# An antibody Fv against the HMA domain of mercuric reductase

The starting design was an antibody Fv that sat with heavy-chain and light-chain loops against the heavy-metal-associated (HMA) domain of Pseudomonas fluorescens mercuric reductase. All structures and binding effects here were computed, and none was measured in a lab.

Target sequence: MTEITVNGMTCTSCATHVKDALEKIPGVNAAVVSYPESRAQVMADTAVSHNQLLAAIAALGYQGS

Starting Fv: VH: QVQLVQSGAEVKKPGSSVKVSCKASGGTISNHPISWVRQAPGQGLEWMGWILAVVNLTNYAQKFQGRVIITADESSNTAYMELNSLKSEDTAVYYCAKQSLARGSSPGEPGTAFLEIWGQGTMVTVSS VL: DIVLTQTPLSLPVSLGDQASISCRSSQSLLDSDGGNGLHWYLQKPGQSPKLLIYKISNRASGVPDRFSGSGSGTDFTLKISRVEAEDLGVYFCSQTSHIPTTTFGAGTKLELK

A model of the two together, with the target as the first chain:
């Protein structure tokens, strides 16, 4: 499981969009995204790197770390 | 400096498919979305979708869902847009563009994406 | 989806005039689902579009300071303080949402009288 801080989410629908995008990535099994906690918890195959997940978050217009 | 060079013009019959390529130089396509935008003669710009190659993540405009396939080959640094079941209305110039992100001014403000670098365009003509 | 409405669709000018182009969004861009920025592109005749202004008011590299952008919420404006021949073409406003979709206004053609 990879934990990512996601800045820029301002509502529940933002968290849903991040979750949906992350779960489309090949090798990602599930994502739990919390708007109040600015956090994504991602269950993924070992082939999916932290930097790949950060790139996806950036593509949606958010800052991951 | 990143440059995007697209494949040449194509003439297609209705019902066929077209696949346009977009090769990047001066930088990688892997970690920034590559968008596809079309422009019918005398008309405005219509966004079709994008791909984030590093994770093979795609997003399509609803109008093109089911007809467009956007792919990428990281080893050749090239993105592709395939449009199926062509109609005369698909006659247009097709552009690829590299997306960049402007960050928010504060932690609570989301960033915004824009199309910073554009290819030269590929004319696709659909006629019988 | 967010609809961007540009006015006017055609703007005839003389060289040296000030020009003003409006873009109105169907939803406030302060809403996180609607994206946070309004961008402007210029398409000169026979060319691909080029980024002019991003995030409302930031000029892209190489864009002269006679171009300025302003606005917030639903109403946005691009101004050209003194129109030059190289400024002629079609101007498009655009936004990218976090859904994530990109939309464009229909364009404003800046042309000589």
């Amino acid at each position: 499981m990879t934990e990512i801080t996601v800045n820029g989410m301002t509502c529940t629908s933002c968290a849903t969009h991040v979750k949906d995008a992350l779960e489309k990535i090949p090798g990602v099994n599930a994502a739990v995204v919390s708007y109040p906690e600015s956090r994504a918890q991602v269950m993924a195959d070992t082939a999916v790197s932290h930097n790949q997940l950060l790139a996806a978050i950036a593509a949606l217009g958010y800052q991951g770390s | 400096q990143v440059q995007l060079v697209q494949s040449g013009a194509e003439v297609k019959k209705p019902g066929s498919s077209v696949k346009v390529s977009c090769k990047a130089s001066g930088g990688t396509i892997s970690n920034h979305p590559i968008s596809w935008v079309r422009q019918a003669p005398g008309q405005g710009l219509e966004w079709m979708g994008w791909i984030l190659a590093v994770v093979n993540l795609t997003n399509y405009a609803q109008k093109f869902q089911g007809r467009v396939i956007i792919t990428a080959d990281e080893s050749s640094n090239t993105a592709y847009m395939e449009l199926n079941s062509l109609k005369s209305e698909d006659t247009a110039v097709y552009y690829c563009a590299k997306q960049s992100l402007a960050r928010g001014s504060s932690p609570g403000e989301p960033g915004t994406a824009f199309l910073e670098i554009w290819g030269q365009g590929t004319m696709v003509t659909v006629s019988s | 989806d967010i609809v961007l409405t540009q006015t006017p669709l055609s703007l005839p000018v003389s060289l040296g005039d000030q020009a003003s182009i409006s873009c109105r969004s169907s939803q406030s861009l302060l809403d996180s689902d609607g994206g946070n920025g309004l961008h402007w592109y210029l398409q000169k005749p026979g060319q691909s579009p080029k980024l002019l202004i991003y995030k409302i008011s930031n000029r892209a590299s190489g864009v002269p300071d006679r171009f300025s952008g302003s606005g917030s919420g639903t109403d946005f404006t691009l101004k050209i303080s003194r129109v030059e021949a190289e400024d002629l073409g079609v101007y498009f406003c655009s936004q990218t949402s976090h859904i994530p979709t990109t939309t464009f206004g229909a364009g404003t053609k800046l042309e000589l009288k």

Numbering runs sequentially along each chain. CDR-H2 lay across target helices, near K24, Q52 and A55. CDR-H3 hydrogen-bonded to the target backbone at G8, A59 and G61, while CDR-L3 met target H17 and L60 through Y62. Each mutant was built on the baseline, meaning the best design up to that point.

## CDR-H3 and the edge of CDR-H2

Heavy-chain P107S replaced a proline whose backbone hydrogen-bonded to that of target G8. When it was introduced, the predicted complex was weaker. The mutant could not be placed reliably, so its contacts are unknown, but the proline may have held the loop in shape for that bond.

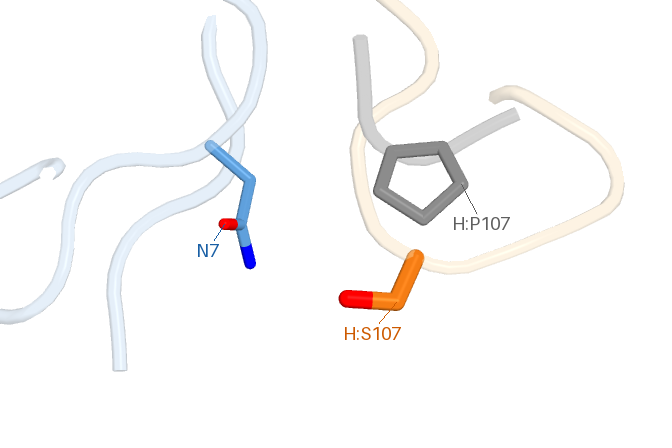
Heavy-chain P107S laid onto the earlier pose near target N7, with the old side chain gray, the new one orange and the target blue. These views use one predicted model apiece and draw its polar contacts as dashes; some don't hold up in repeat predictions, and the text doesn't count them.

Heavy-chain T58S removed a methyl group from a residue that only grazed target K24. Predicted affinity was compromised. Serine grazed K24 too, and light-chain H98 gained packing on target L60, so the contacts don't explain the loss.

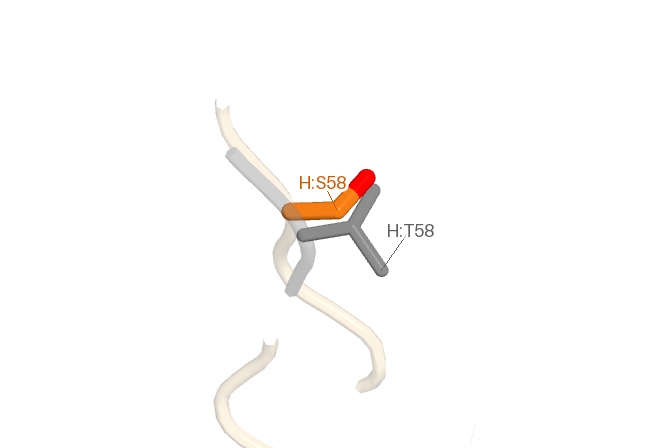
Heavy-chain T58S, with no target residue near enough to draw.

Heavy-chain L101Y enlarged a leucine resting on target A58 and G61. The modelled interaction suffered. Tyrosine kept those contacts and also packed on target Y62 and Q63, hydrogen-bonding to their backbone. The ring may have brought strain or desolvation costs that outweighed the extra contacts.

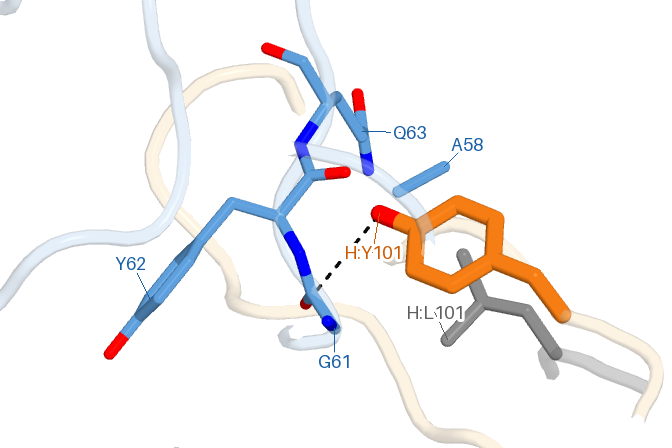
Heavy-chain L101Y with target A58, G61, Y62 and Q63.

Heavy-chain E109L replaced a glutamate that brushed target G8. With it, the complex was predicted to be weaker. Leucine only skimmed target G8 and Q63, and light-chain H98 came off target G61. A hydrophobic side chain probably had little to bury against here.

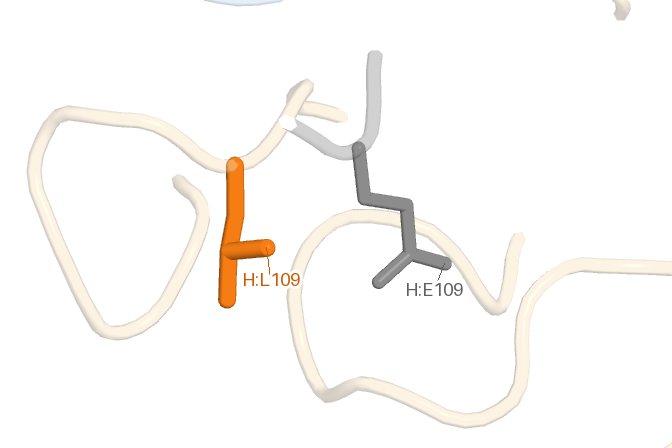
Heavy-chain E109L, with no target residue within drawing range.

## CDR-H2 and CDR-L3 along the target helices

Heavy-chain V55S changed a valine packed against target I25 and Q52. Predicted affinity improved, and this became the baseline. Serine kept both contacts and added a hydrogen bond to the Q52 backbone, while heavy-chain N31 gained one to target N51. A small hydroxyl side chain apparently suited a spot with backbone available for bonding.

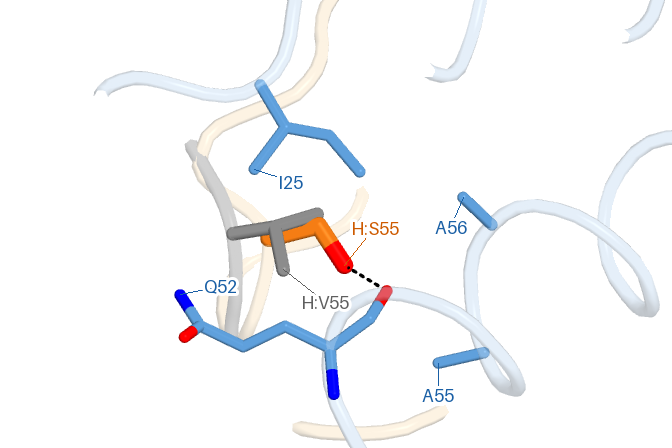
Heavy-chain V55S with target I25, Q52, A55 and A56.

Heavy-chain N56A + light-chain I99L changed residues lying on target P26 and H17, respectively. The computed interaction benefited, and both replacements were carried forward. Each kept its partner, while heavy-chain L57 picked up target I25 and heavy-chain L101 settled against target A58. The fit may have become snugger, but neither replacement can be credited alone.

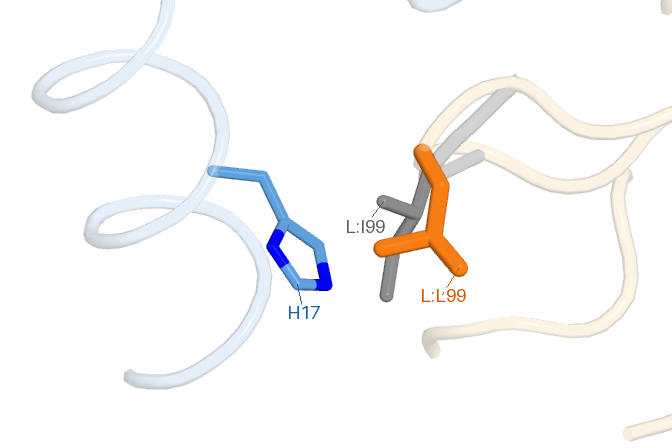
The light-chain I99L replacement beside target H17.

Heavy-chain S55V restored valine where serine touched target I25 and bonded to the Q52 backbone. When it was introduced, the modelled complex was much weaker. Valine packed on both residues but could not make that bond. The heavy chain gained a backbone bond from T58 to target K24, but its N31, A56 and L57 lost target N51, P26 and I25, respectively. This supported the idea that the hydroxyl helped seat the loop.

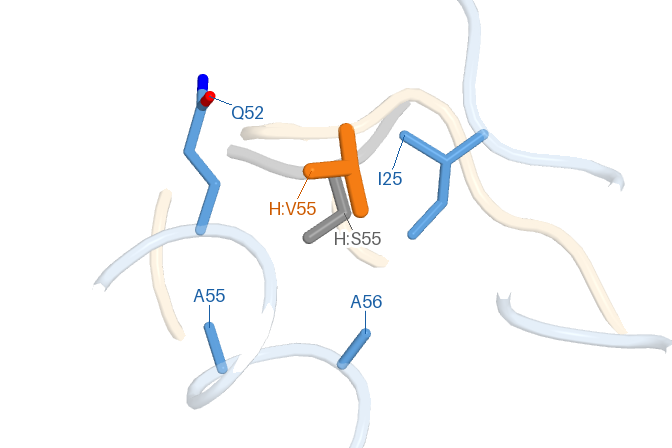
Heavy-chain S55V with target I25, Q52, A55 and A56.

## CDR-H3 and the light-chain loops

Heavy-chain P110L replaced a proline nestled against target G8 and Y62. Predicted affinity was severely compromised. Leucine touched the same residues, but heavy-chain G111 and light-chain H98 lost their bonds to the backbone of target G61 and L60, respectively. The proline probably shaped the loop to keep those groups aligned.

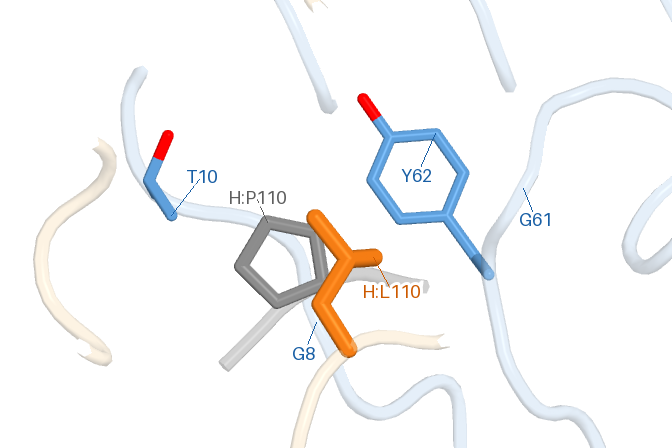
Heavy-chain P110L with target G8, T10, G61 and Y62.

Light-chain D33W replaced an aspartate that, in this baseline, hydrogen-bonded to target H17. The predicted interaction suffered badly. Tryptophan made only glancing contact with target T10, and packing shifted elsewhere, with heavy-chain L57 trading target I25 and A56 for A21. The bulky ring seemingly found no pocket and disturbed the fit.

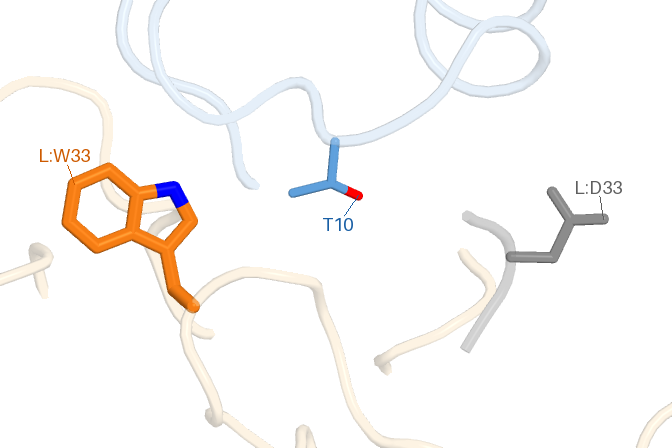
Light-chain D33W near target T10, with the old binder laid onto the new pose.

Light-chain L99Q put an amide in place of the leucine on target H17. With it, the computed complex was weaker. Glutamine left H17 to pack on target L60 and bond to its backbone, while light-chain H98 lost its own bond there. The new bond appeared merely to replace an existing one, at the cost of the H17 contact.

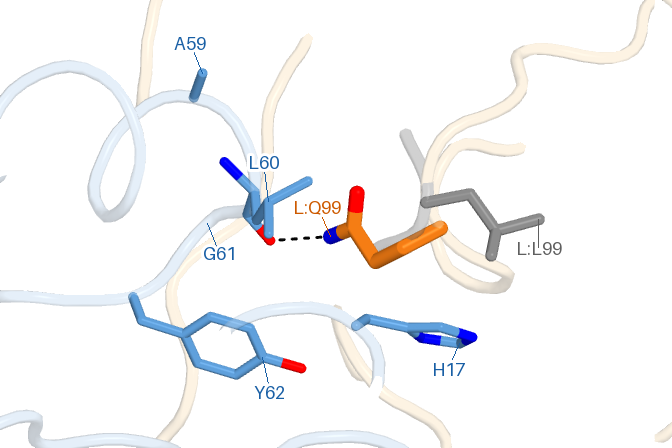
Light-chain L99Q with target H17 and A59 through Y62.

Heavy-chain Q99N + R103G shortened a glutamine bonded to the target A59 backbone and removed an arginine that brushed target Q63. Predicted affinity fell sharply. The pose shifted, asparagine found no stable partner, and glycine only skimmed target G61 through Q63. Light-chain H98 also lost its bond to target L60. The shorter amide may have fallen short of A59, or glycine may have loosened the loop, but the effects cannot be separated.

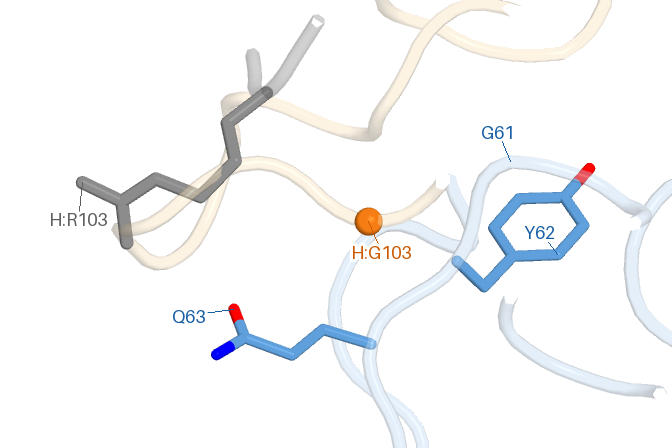
Heavy-chain R103G near target G61, Y62 and Q63, with the old binder laid onto the new pose.

Heavy-chain G104M added a side chain where glycine lay just within reach of target Q63. The modelled interaction suffered. Methionine packed on Q63, but heavy-chain L101 and light-chain H98 came off target G61, and H98 lost its bond to target L60. The peripheral gain seemed to cost more central contacts.

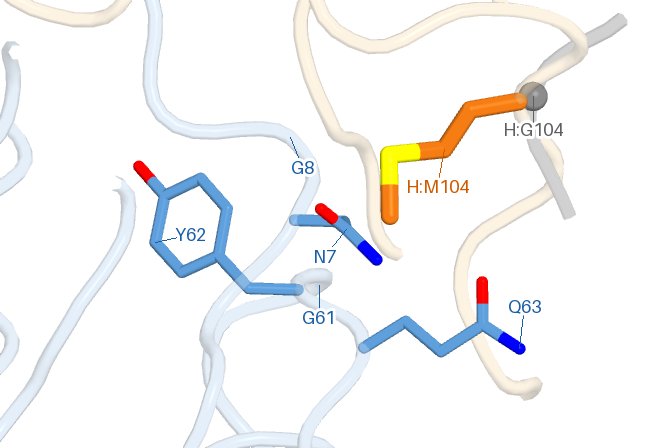
Heavy-chain G104M with target N7, G8, G61, Y62 and Q63.

## Around target A55 to Y62

Heavy-chain L52E put a charge in place of the leucine covering target A55 and A56. When it was introduced, the predicted complex was far weaker. Glutamate lay on target A55 and A59, and heavy-chain N31 and S55 lost their bonds to target N51 and Q52. Burying a carboxylate against alanines, with no compensating charge, was the likely problem.

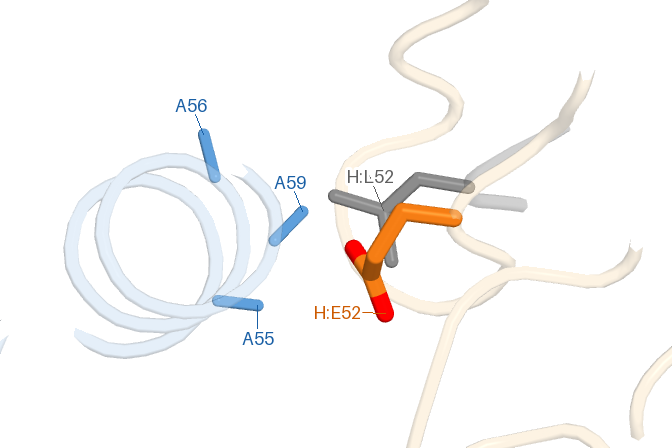
Heavy-chain L52E with target A55, A56 and A59.

Light-chain L99R placed a long, charged side chain where leucine touched target H17. Predicted affinity was essentially unaltered, and the baseline kept leucine. Like glutamine, arginine left H17 and bonded to the target L60 backbone as light-chain H98 let go. However, it packed on target Y62 as well as L60, and heavy-chain N59 bonded to target K24. Those additions may explain why it broke even where glutamine did not.

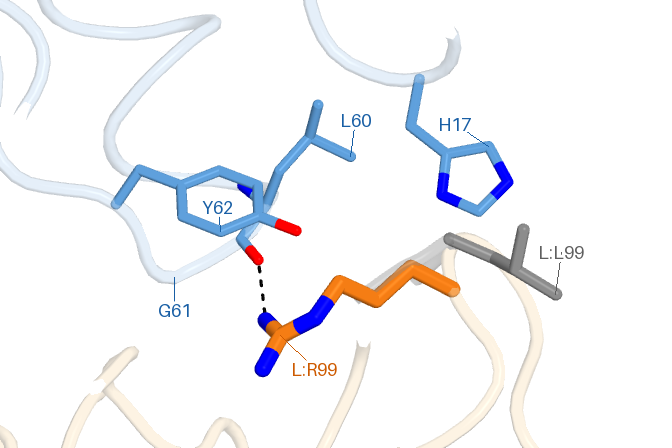
Light-chain L99R with target H17, L60, G61 and Y62.

Light-chain P100M replaced a proline resting on target L60. The computed interaction suffered heavily. Methionine touched target A59 and L60, but heavy-chain Q99 lost its bond to the A59 backbone, and heavy-chain L101 and P110 slipped off target A58 and G8. Without the ring, CDR-L3 may have supported the neighboring CDR-H3 less well.

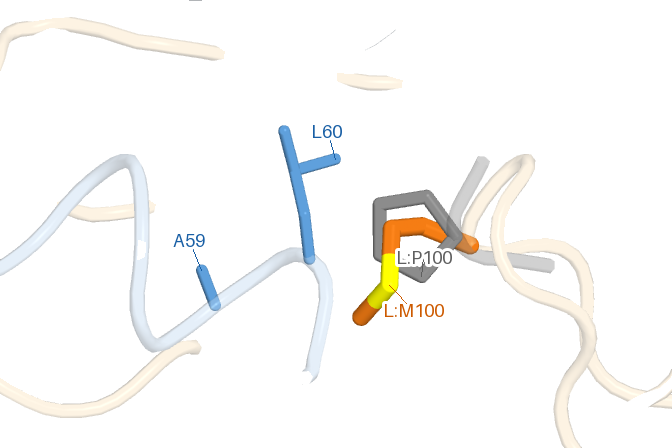
Light-chain P100M with target A59 and L60.

Light-chain S97N changed a serine in slight contact with target L60. With it, the complex was predicted to be tighter, and it joined the baseline. Asparagine was just as peripheral, but light-chain P100 now reached target A59, suggesting an indirect effect on loop shape. Light-chain D33 lost its bond to target H17, so that bond was apparently dispensable.

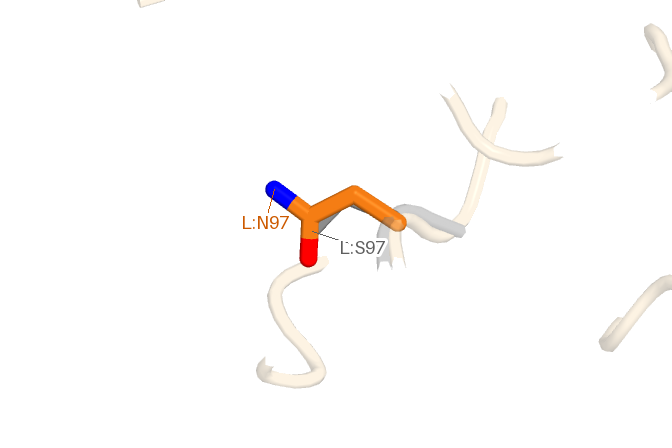
Light-chain S97N, with no target residue close enough to show.

Light-chain P100V replaced the proline now lying on target A59 and L60. Predicted affinity was badly compromised. Valine kept only L60, heavy-chain Q99 again lost its A59 bond, and light-chain H98 came off target G61. Since both long and compact hydrophobic residues did poorly, proline's backbone constraint was probably what mattered.

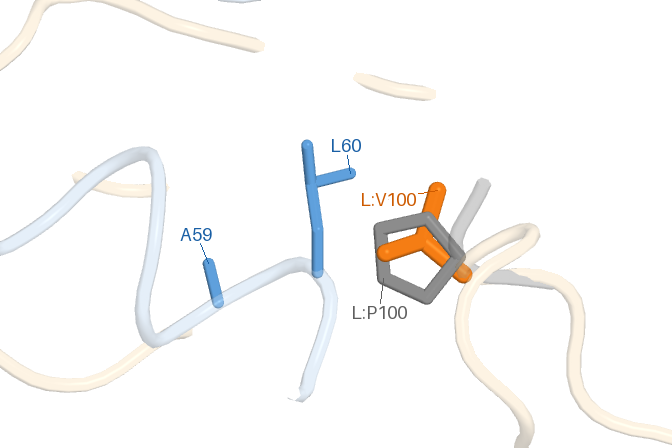
Light-chain P100V with target A59 and L60.

Light-chain H98V replaced a histidine that bonded to the target L60 backbone and packed on target G61 and Y62. The modelled interaction suffered greatly. Valine retained only Y62, and both heavy-chain Q99 and light-chain P100 lost target A59. Histidine's flat ring and hydrogen-bonding nitrogen likely suited this stretch in ways valine could not.

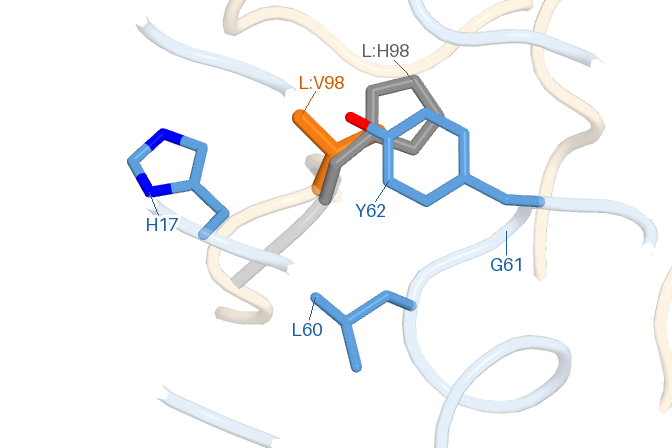
Light-chain H98V with target H17, L60, G61 and Y62.

## The resulting interface

The best design carried heavy-chain V55S + N56A and light-chain S97N + I99L. It was predicted to bind far better than the start, with a confidently modelled interface.

Final Fv: VH: QVQLVQSGAEVKKPGSSVKVSCKASGGTISNHPISWVRQAPGQGLEWMGWILAVSALTNYAQKFQGRVIITADESSNTAYMELNSLKSEDTAVYYCAKQSLARGSSPGEPGTAFLEIWGQGTMVTVSS VL: DIVLTQTPLSLPVSLGDQASISCRSSQSLLDSDGGNGLHWYLQKPGQSPKLLIYKISNRASGVPDRFSGSGSGTDFTLKISRVEAEDLGVYFCSQTNHLPTTTFGAGTKLELK

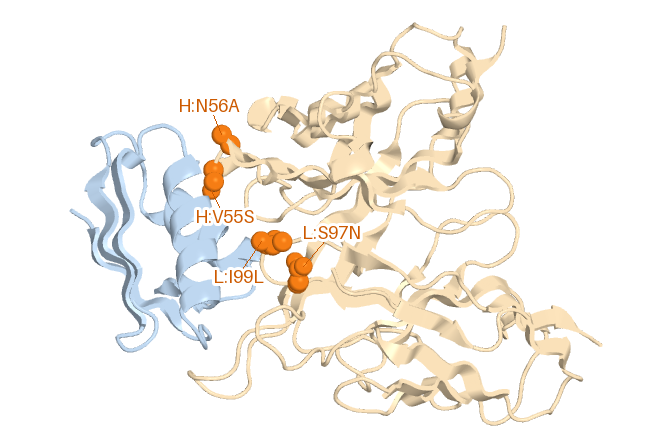
The final complex, with the target pale blue, the binder pale orange and the changed side chains as orange spheres.

The predictions favored a binder that hydrogen-bonds to the backbone of target A59, L60 and G61, here through heavy-chain Q99, light-chain H98 and heavy-chain G111, respectively. They also favored prolines at heavy-chain 107 and 110 and light-chain 100, probably to hold the loops in shape.

Along the helices, they favored hydrophobic heavy-chain L52 over target A55 and A56, and small, polar heavy-chain S55 at the target Q52 backbone. Heavy-chain A56 and light-chain L99 were supported as a pair, with arginine tolerated at the latter position. Asparagine was preferred to serine at light-chain 97.

The changes to avoid, by these predictions, were a charge against the alanine patch, loss of those prolines, and bulky or hydrophobic additions at heavy-chain 101, 104 and 109 or light-chain 33. Extra contacts rarely paid off when existing bonds to the target backbone were lost.